# Substitutions in a minibinder against a Fictibacillus DUF4362 protein

The target was a DUF4362 domain-containing protein from Fictibacillus.

Target sequence: MKLFGFVLLAGAIFFSGCENLGAIRVEDKNGEFKNPMGFNSFFKDVQDQTESKLTFIKYGIEGQRSVEKITYDGDSLKVHQTVDKKFVEEYKCDGIEKQNKQDEFIFVLTDCKDSLKNIELVTVPIEKMKY

Starting binder: QISLQRLIRIIYYFVFDKGSFASPDELKEELKEYKLSERQKEAIRIFVPFAKNPKQREALLSLIQ

Backbone model:
């Protein structure tokens, strides 16, 4: 036996601790979602007043990449958006809501600074969400 | 006139709100009274490829001509 055997087994378990460096990662590629349950997890973290980070990636028709990084610090949400690594905007909101409409969940950022309306973050078909 | 922040909010809703949040004609009507700066036009240009409907893309492009 050898420490190498235990290391290899631990290595397999150790596979990707760095993948979440504190952020839940979700993607929407023309309605094809990756990790859509991440939206619900982030929502629950905010409702529980637990610090949480969400990275939400969307794509343009020619492969442009929009990245929204949303950080909940236990009190408010900070949203930072880039497109192809170019800064677009940064703003703060007080909360997040989850709305059921027909066959969809809509996640909405609420009480956002300098916004006349709440901000629809994403609409996810219910069949893609398991809770 | 119109702040960059408010413009980005309007364009974000137009592009990313699922369904028929706003028609191309409604967008043009909402923004027709403003003289957009070059920086504001650049912000709109960034969103163009995220509009999946060709008529939505045409409306955005017409605002930055």
């Amino acid at each position: 036996m050898k420490l190498f055997g235990f290391v290899l087994l631990a290595g397999a378990i150790f596979f990707s601790g760095c993948e979440n460096l504190g952020a839940i990662r979700v993607e929407d590629k023309n309605g094809e979602f990756k990790n859509p349950m991440g939206f619900n997890s982030f929502f629950k973290d905010v409702q529980d007043q637990t610090e949480s980070k969400l990275t939400f990636i969307k794509y343009g028709i020619e492969g442009q990449r929009s990245v929204e990084k949303i950080t909940y610090d236990g009190d408010s949400l900070k949203v930072h958006q880039t497109v192809d690594k170019k800064f677009v905007e940064e703003y703060k909101c007080d909360g997040i809501e989850k709305q059921n409409k027909q066959d969809e969940f809509i996640f909405v950022l609420t009480d956002c600074k300098d916004s006349l309306k709440n901000i629809e973050l994403v609409t996810v078909p219910i069949e893609k969400m398991k809770y | 006139q119109i702040s960059l922040q408010r413009l980005i909010r309007i364009i974000y809703y137009f592009v990313f709100d699922k369904g028929s949040f706003a028609s191309p004609d409604e967008l043009k009507e909402e923004l027709k009274e403003y003289k957009l700066s070059e920086r504001q036009k650049e912000a709109i240009r960034i969103f163009v490829p995220f509009a999946k409907n060709p008529k939505q893309r045409e409306a955005l492009l017409s605002l930055i001509q």

All structures and binding effects described here were computed rather than measured.

## E42S

Bearing the E42S substitution, the binder was predicted to bind the target far less strongly. E42, in its third helix, had formed a salt bridge with target K86. Serine is short and uncharged, which may explain why the mutant found no reliable binding pose. The starting design remained the incumbent.

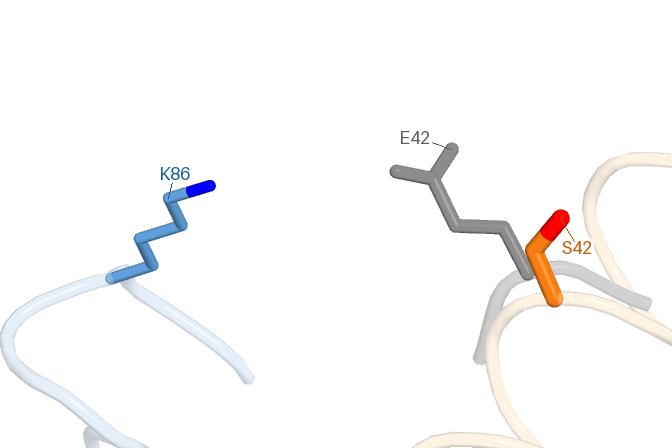
E42S near target K86, with the old side chain in gray, the new one in orange and target residues in blue. Only one of the repeated predictions is pictured each time, with dashes for its possible hydrogen bonds; a bond that most other predictions lack is treated as absent in the text.

## I46V

I46V left the binder about as potent as the incumbent in the prediction. On helix 3, isoleucine had rested against target V83 and K86, while the shorter valine reached only V83. The K86 contact thus seemed dispensable here, but with no gain, I46 stayed.

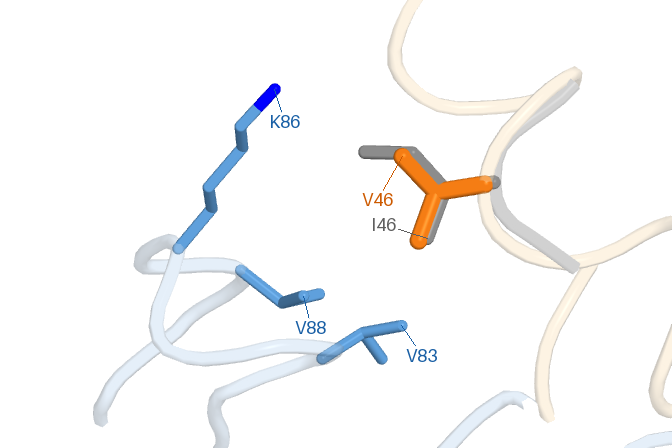
I46V beside target V83, K86 and V88.

## F50L

With F50L introduced, the predicted verdict for binding was impairment. The helix 3 phenylalanine had lain across target Y59, G60, Q64, S66 and V83, and the leucine mutant had no dependable pose. A broad, flat ring presumably covered this patch better than a branched chain. F50 was retained.

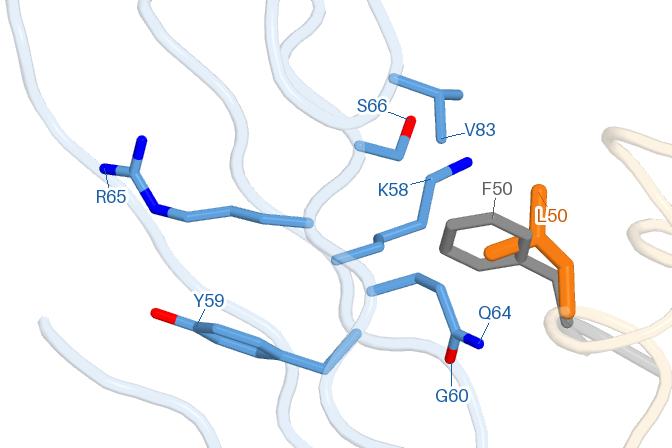
F50L, overlaid on the earlier pose, with target Y59, G60, Q64, S66 and V83.

## Q5Y+K18H

For the Q5Y+K18H mutant, predicted binding deteriorated sharply, and the pair was dropped. Binder Q5, in helix 1, had only grazed target D114, as loop residue K18 had grazed target E120. Such faint contacts did not explain why no convincing pose remained.

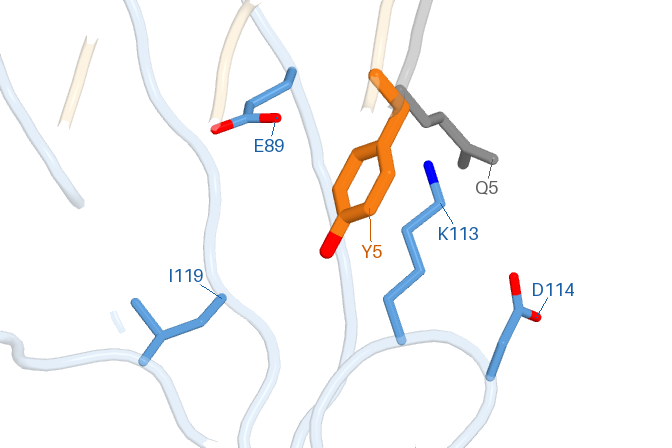
Q5Y near target E89, K113, D114 and I119.

## Q5D+K52N

Carrying Q5D+K52N, the binder was expected to bind much more weakly, with no settled pose. The binder's loop residue K52 had hydrogen-bonded to target N30 and the backbone of Y59. Asparagine may have been too short to do the same, while D5 put a negative charge near target D114. Either could have hurt, and neither was kept.

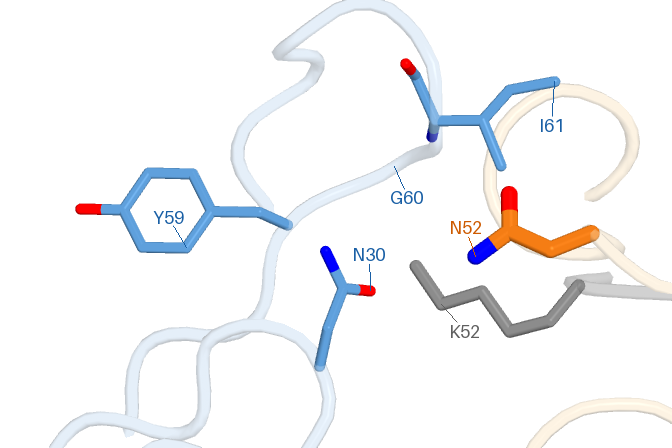
K52N, overlaid on the earlier pose, with target N30, Y59, G60 and I61.

## Y13I+F21L+P49L+K52R

Y13I+F21L+P49L+K52R made the modelled binder far less potent than the incumbent and was discarded. Binder Y13 had hydrogen-bonded to the backbone of target K117 and leaned on K117 and I119. Binder P49 had touched target Q64 and made a backbone hydrogen bond with I61. K52's bonds were also at stake, whereas F21 had no lasting contact. No trustworthy pose emerged, and no single substitution could be blamed.

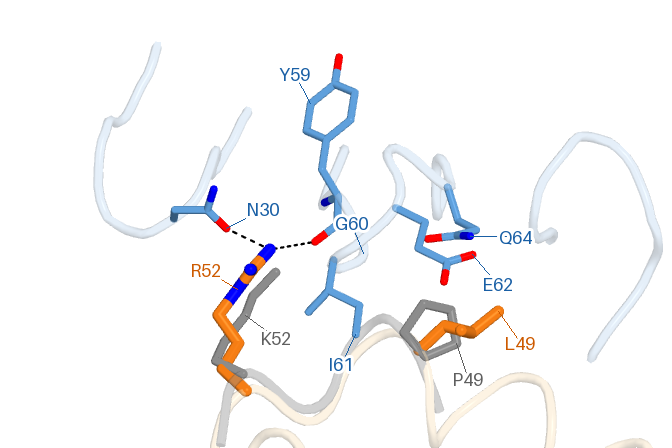
K52R and P49L near target N30, Y59, I61 and Q64.

## Y13Q+F50I

Once Y13Q+F50I went in, the computed verdict was weaker binding, so the incumbent stood. The binder docked differently, with Q13 making no stable contact. I50 touched target Q64, V83 and K86 and made a backbone hydrogen bond to Q64, but had left Y59, G60 and S66. This fitted a need for the ring at position 50, though Y13Q may have contributed.

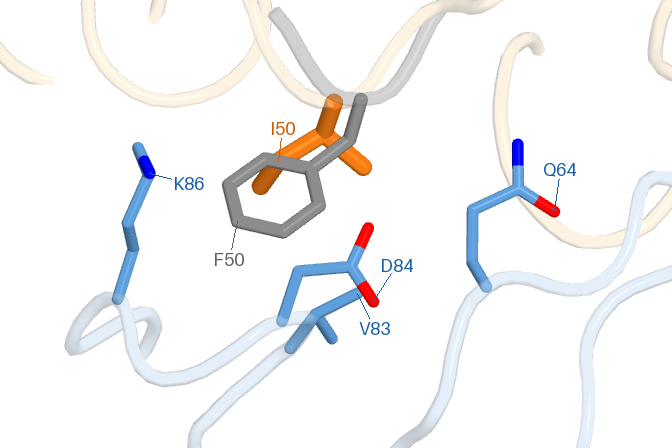
F50I with target Q64, V83 and K86, the old binder overlaid on the new pose.

## R9V+Y12F+F16Q+D17Y

For R9V+Y12F+F16Q+D17Y, predicted binding fell steeply and no reliable pose was found. On helix 1, R9 had formed a salt bridge with target E89, Y12 had hydrogen-bonded to target K58 and E68, and F16 had rested on K58. Removing the charge, hydroxyl and ring together probably outweighed any relief from taking binder D17's charge away from target E120. The set was rejected.

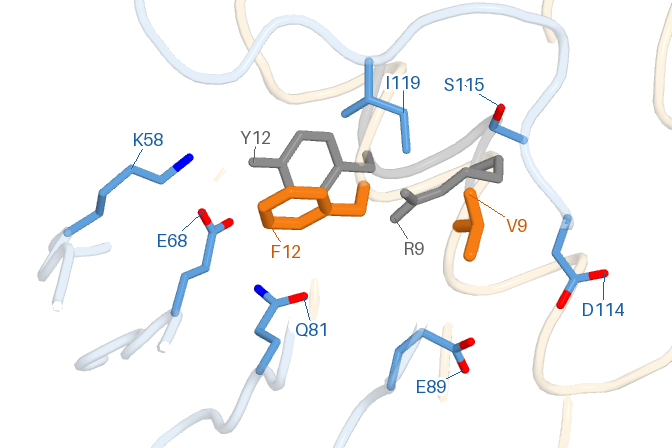
Y12F and R9V among target K58, E68, E89 and I119.

## E33K

Bearing E33K, the binder was predicted to bind more strongly, and this mutant became the incumbent. Neither residue at this loop position made a persistent target contact, although binder D17 gained a salt bridge with target K117. The charge reversal may have acted indirectly, through the binder's conformation or overall electrostatics.

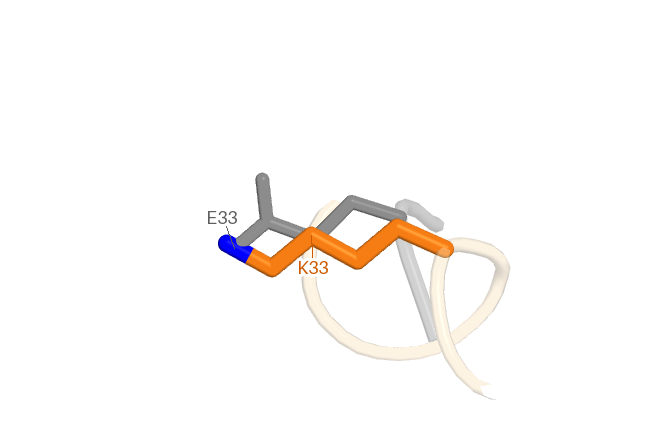
E33K, with no target residue close enough to be drawn.

## F50Y

F50Y rendered the binder far less potent in the prediction, leaving no credible pose. Tyrosine added only a hydroxyl to the ring that had covered target Y59, G60, Q64, S66 and V83. Together with the leucine result, this suggested a close fit with little tolerance for a different shape or an extra polar group. F50 stayed.

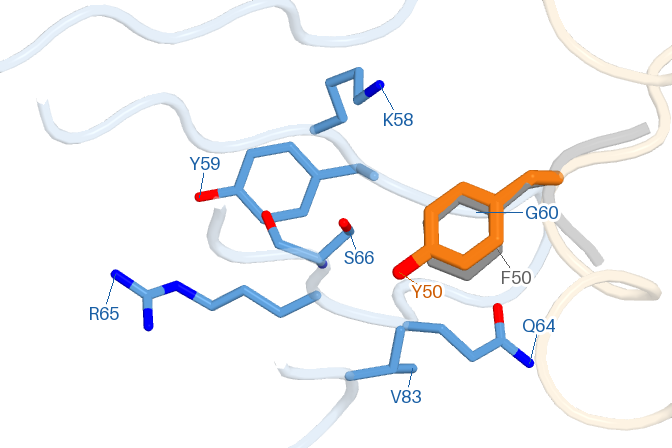
F50Y, overlaid on the earlier pose, with target Y59, G60, Q64, S66 and V83.

## R9V+F16W

With R9V+F16W, the predicted verdict was severe impairment, and the pair was set aside. Binder R9 had paired with target E89, hydrogen-bonded to S115 and lain against Y91 and I119. Valine could make neither polar interaction, and tryptophan may have crowded target K58. The mutant had no well-defined pose to separate these effects.

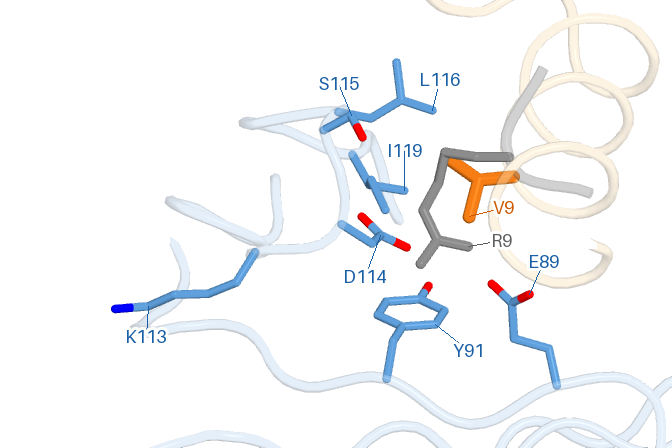
R9V near target E89, Y91, S115 and I119.

## R9Y

For the R9Y mutant, modelled binding deteriorated, and R9 was retained. Tyrosine settled against target K117 and I119 but lost the E89 salt bridge and S115 hydrogen bond. Binder Y13 traded target K117 for the backbone of E120, Y12 left I119, and K18 gained contacts with target E120 and L121. These rearrangements apparently could not replace the charge pair.

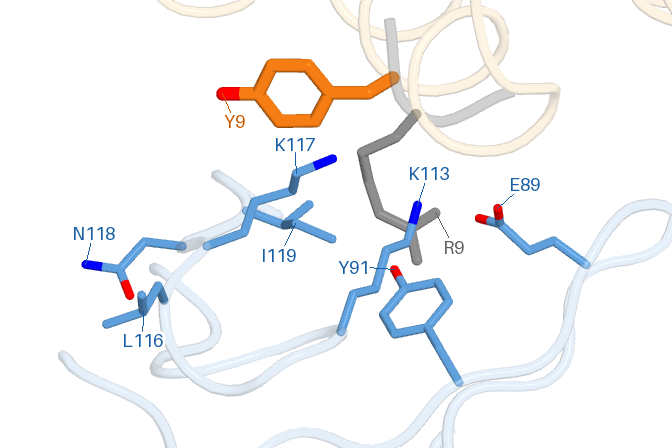
R9Y near target E89, Y91, K117 and I119.

## Y12N+Y13K+D17E+E26D

Carrying Y12N+Y13K+D17E+E26D, the binder was predicted to bind more strongly and took over as the incumbent. Binder N12 hydrogen-bonded to target Q81 and E89 in place of tyrosine's bonds to K58 and E68, plausibly because a short amide suited these polar neighbours. K13 gave up tyrosine's contacts. E17 lost the salt bridge to target K117 and lay against E120, despite their like charges. Position 26, in helix 2, stayed off the interface. Binder R9 also swapped target Y91 for L116, and F50 reached target R65. The credit belonged to the set as a whole.

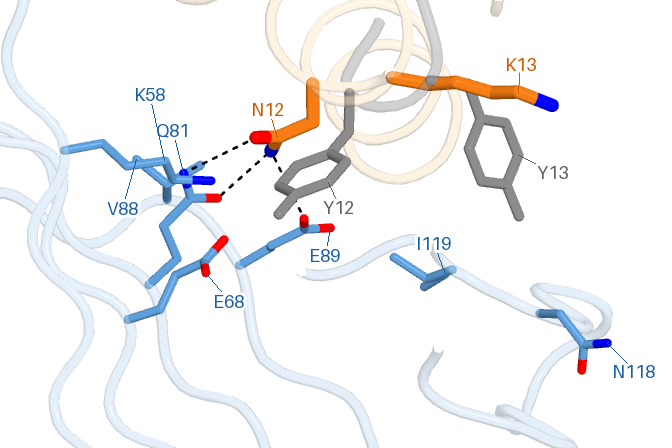
Y12N and Y13K near target K58, E68, Q81, E89 and I119.

## K28I+F47I

K28I+F47I made the binder more potent than the incumbent in the prediction, and both were carried forward. Position 28, in helix 2, had no steady contact before or after, and I47 merely brushed target V88, where phenylalanine had packed. Binder E17 gained a hydrogen bond to the backbone of target E120 and shed the close approach of like charges. A subtle repositioning may have helped, but neither substitution was tested alone.

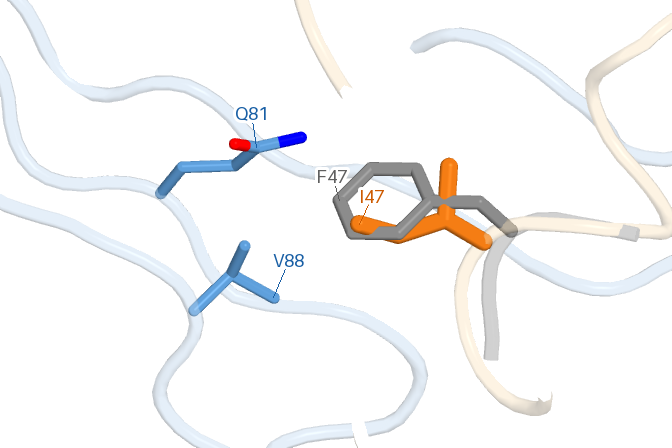
F47I beside target Q81 and V88.

## E17S+F50G+K52Y+R57Y

With E17S+F50G+K52Y+R57Y introduced, the computed verdict was a large loss of binding, and the incumbent held. The pose shifted. Binder S17 lost target I119 and E120, G50 only skimmed target E62, and Y52 exchanged lysine's hydrogen bonds for packing against target I61 and E62. Y57, in helix 4, lost arginine's contact with I61. Binder V15 and F16 moved onto the target's Y59 to I61 stretch, evidently a poor replacement for so many anchors.

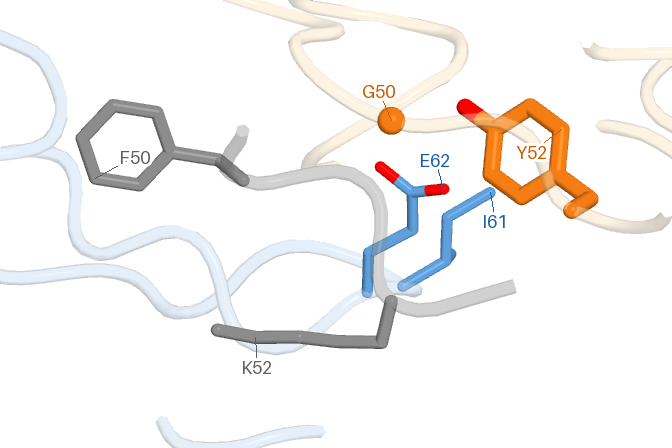
F50G and K52Y near target I61 and E62, the old binder overlaid on the new pose.

## I8V+K18R

For the I8V+K18R mutant, predicted binding persisted essentially unchanged, so it was not adopted. Binder V8 touched target V88 and E89 just as isoleucine had. R18 preserved lysine's salt bridge with target E104, losing a backbone hydrogen bond to E120 but reaching T123. Keeping each side chain's character seemed sufficient.

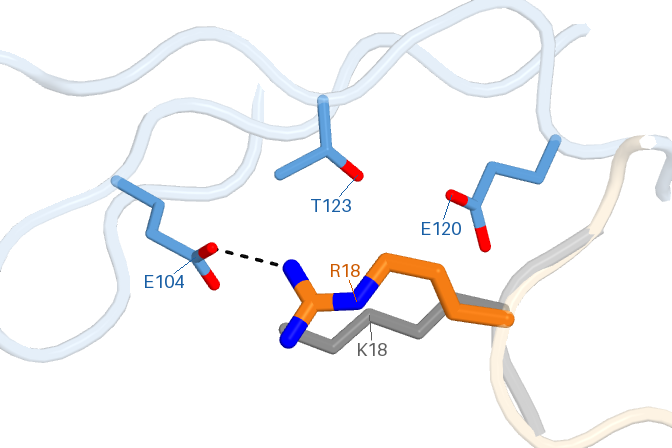
K18R near target E104, E120 and T123.

## R9E+K52E

Bearing R9E+K52E, the binder was expected to bind far less strongly and had no reliable pose. Binder E9 would have faced the like-charged target E89, and E52 could not donate lysine's side-chain hydrogen bonds around target N30 and Y59. Both were plausible causes, and both were discarded.

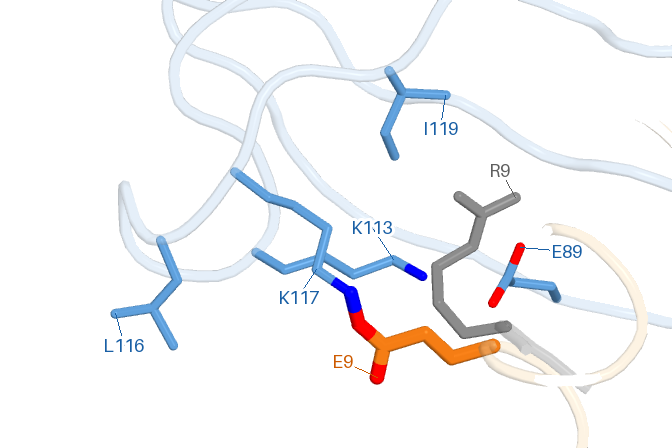
R9E near target E89, L116 and I119.

## The final design and what the target wants

The best design combined Y12N+Y13K+D17E+E26D+K28I+E33K+F47I. Its predicted binding was far better than at the start, with a confidently modelled interface.

Final binder: QISLQRLIRIINKFVFEKGSFASPDDLIEELKKYKLSERQKEAIRIIVPFAKNPKQREALLSLIQ

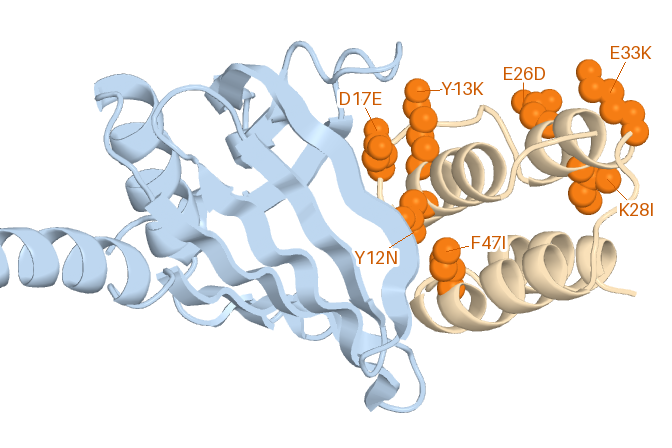
The final complex, with the target in pale blue, the binder in pale orange and the changed side chains as orange spheres.

The predictions favored phenylalanine at binder position 50, spread over target Y59, G60, Q64, R65, S66 and V83, and arginine at position 9, paired with target E89. Single substitutions supported both choices. On less direct evidence, they favored binder K52 bonding to target N30 and Y59, P49 and R57 beside target I61, and F16 on target K58.

Binder positions 8 and 46 accepted isoleucine or valine against the target's valines, and position 18 accepted lysine or arginine opposite target E104. Binder N12 and E17 supplied hydrogen bonds in the best design, while aromatic rings at 13 and 47 proved dispensable.

The predictions argued against replacing F50, even with tyrosine, and against removing the positive charge at 9. Every mutant that altered K52 also fared badly, though always alongside other substitutions. Serine at 42 was costly in the starting design, even though E42's salt bridge was not among the final contacts.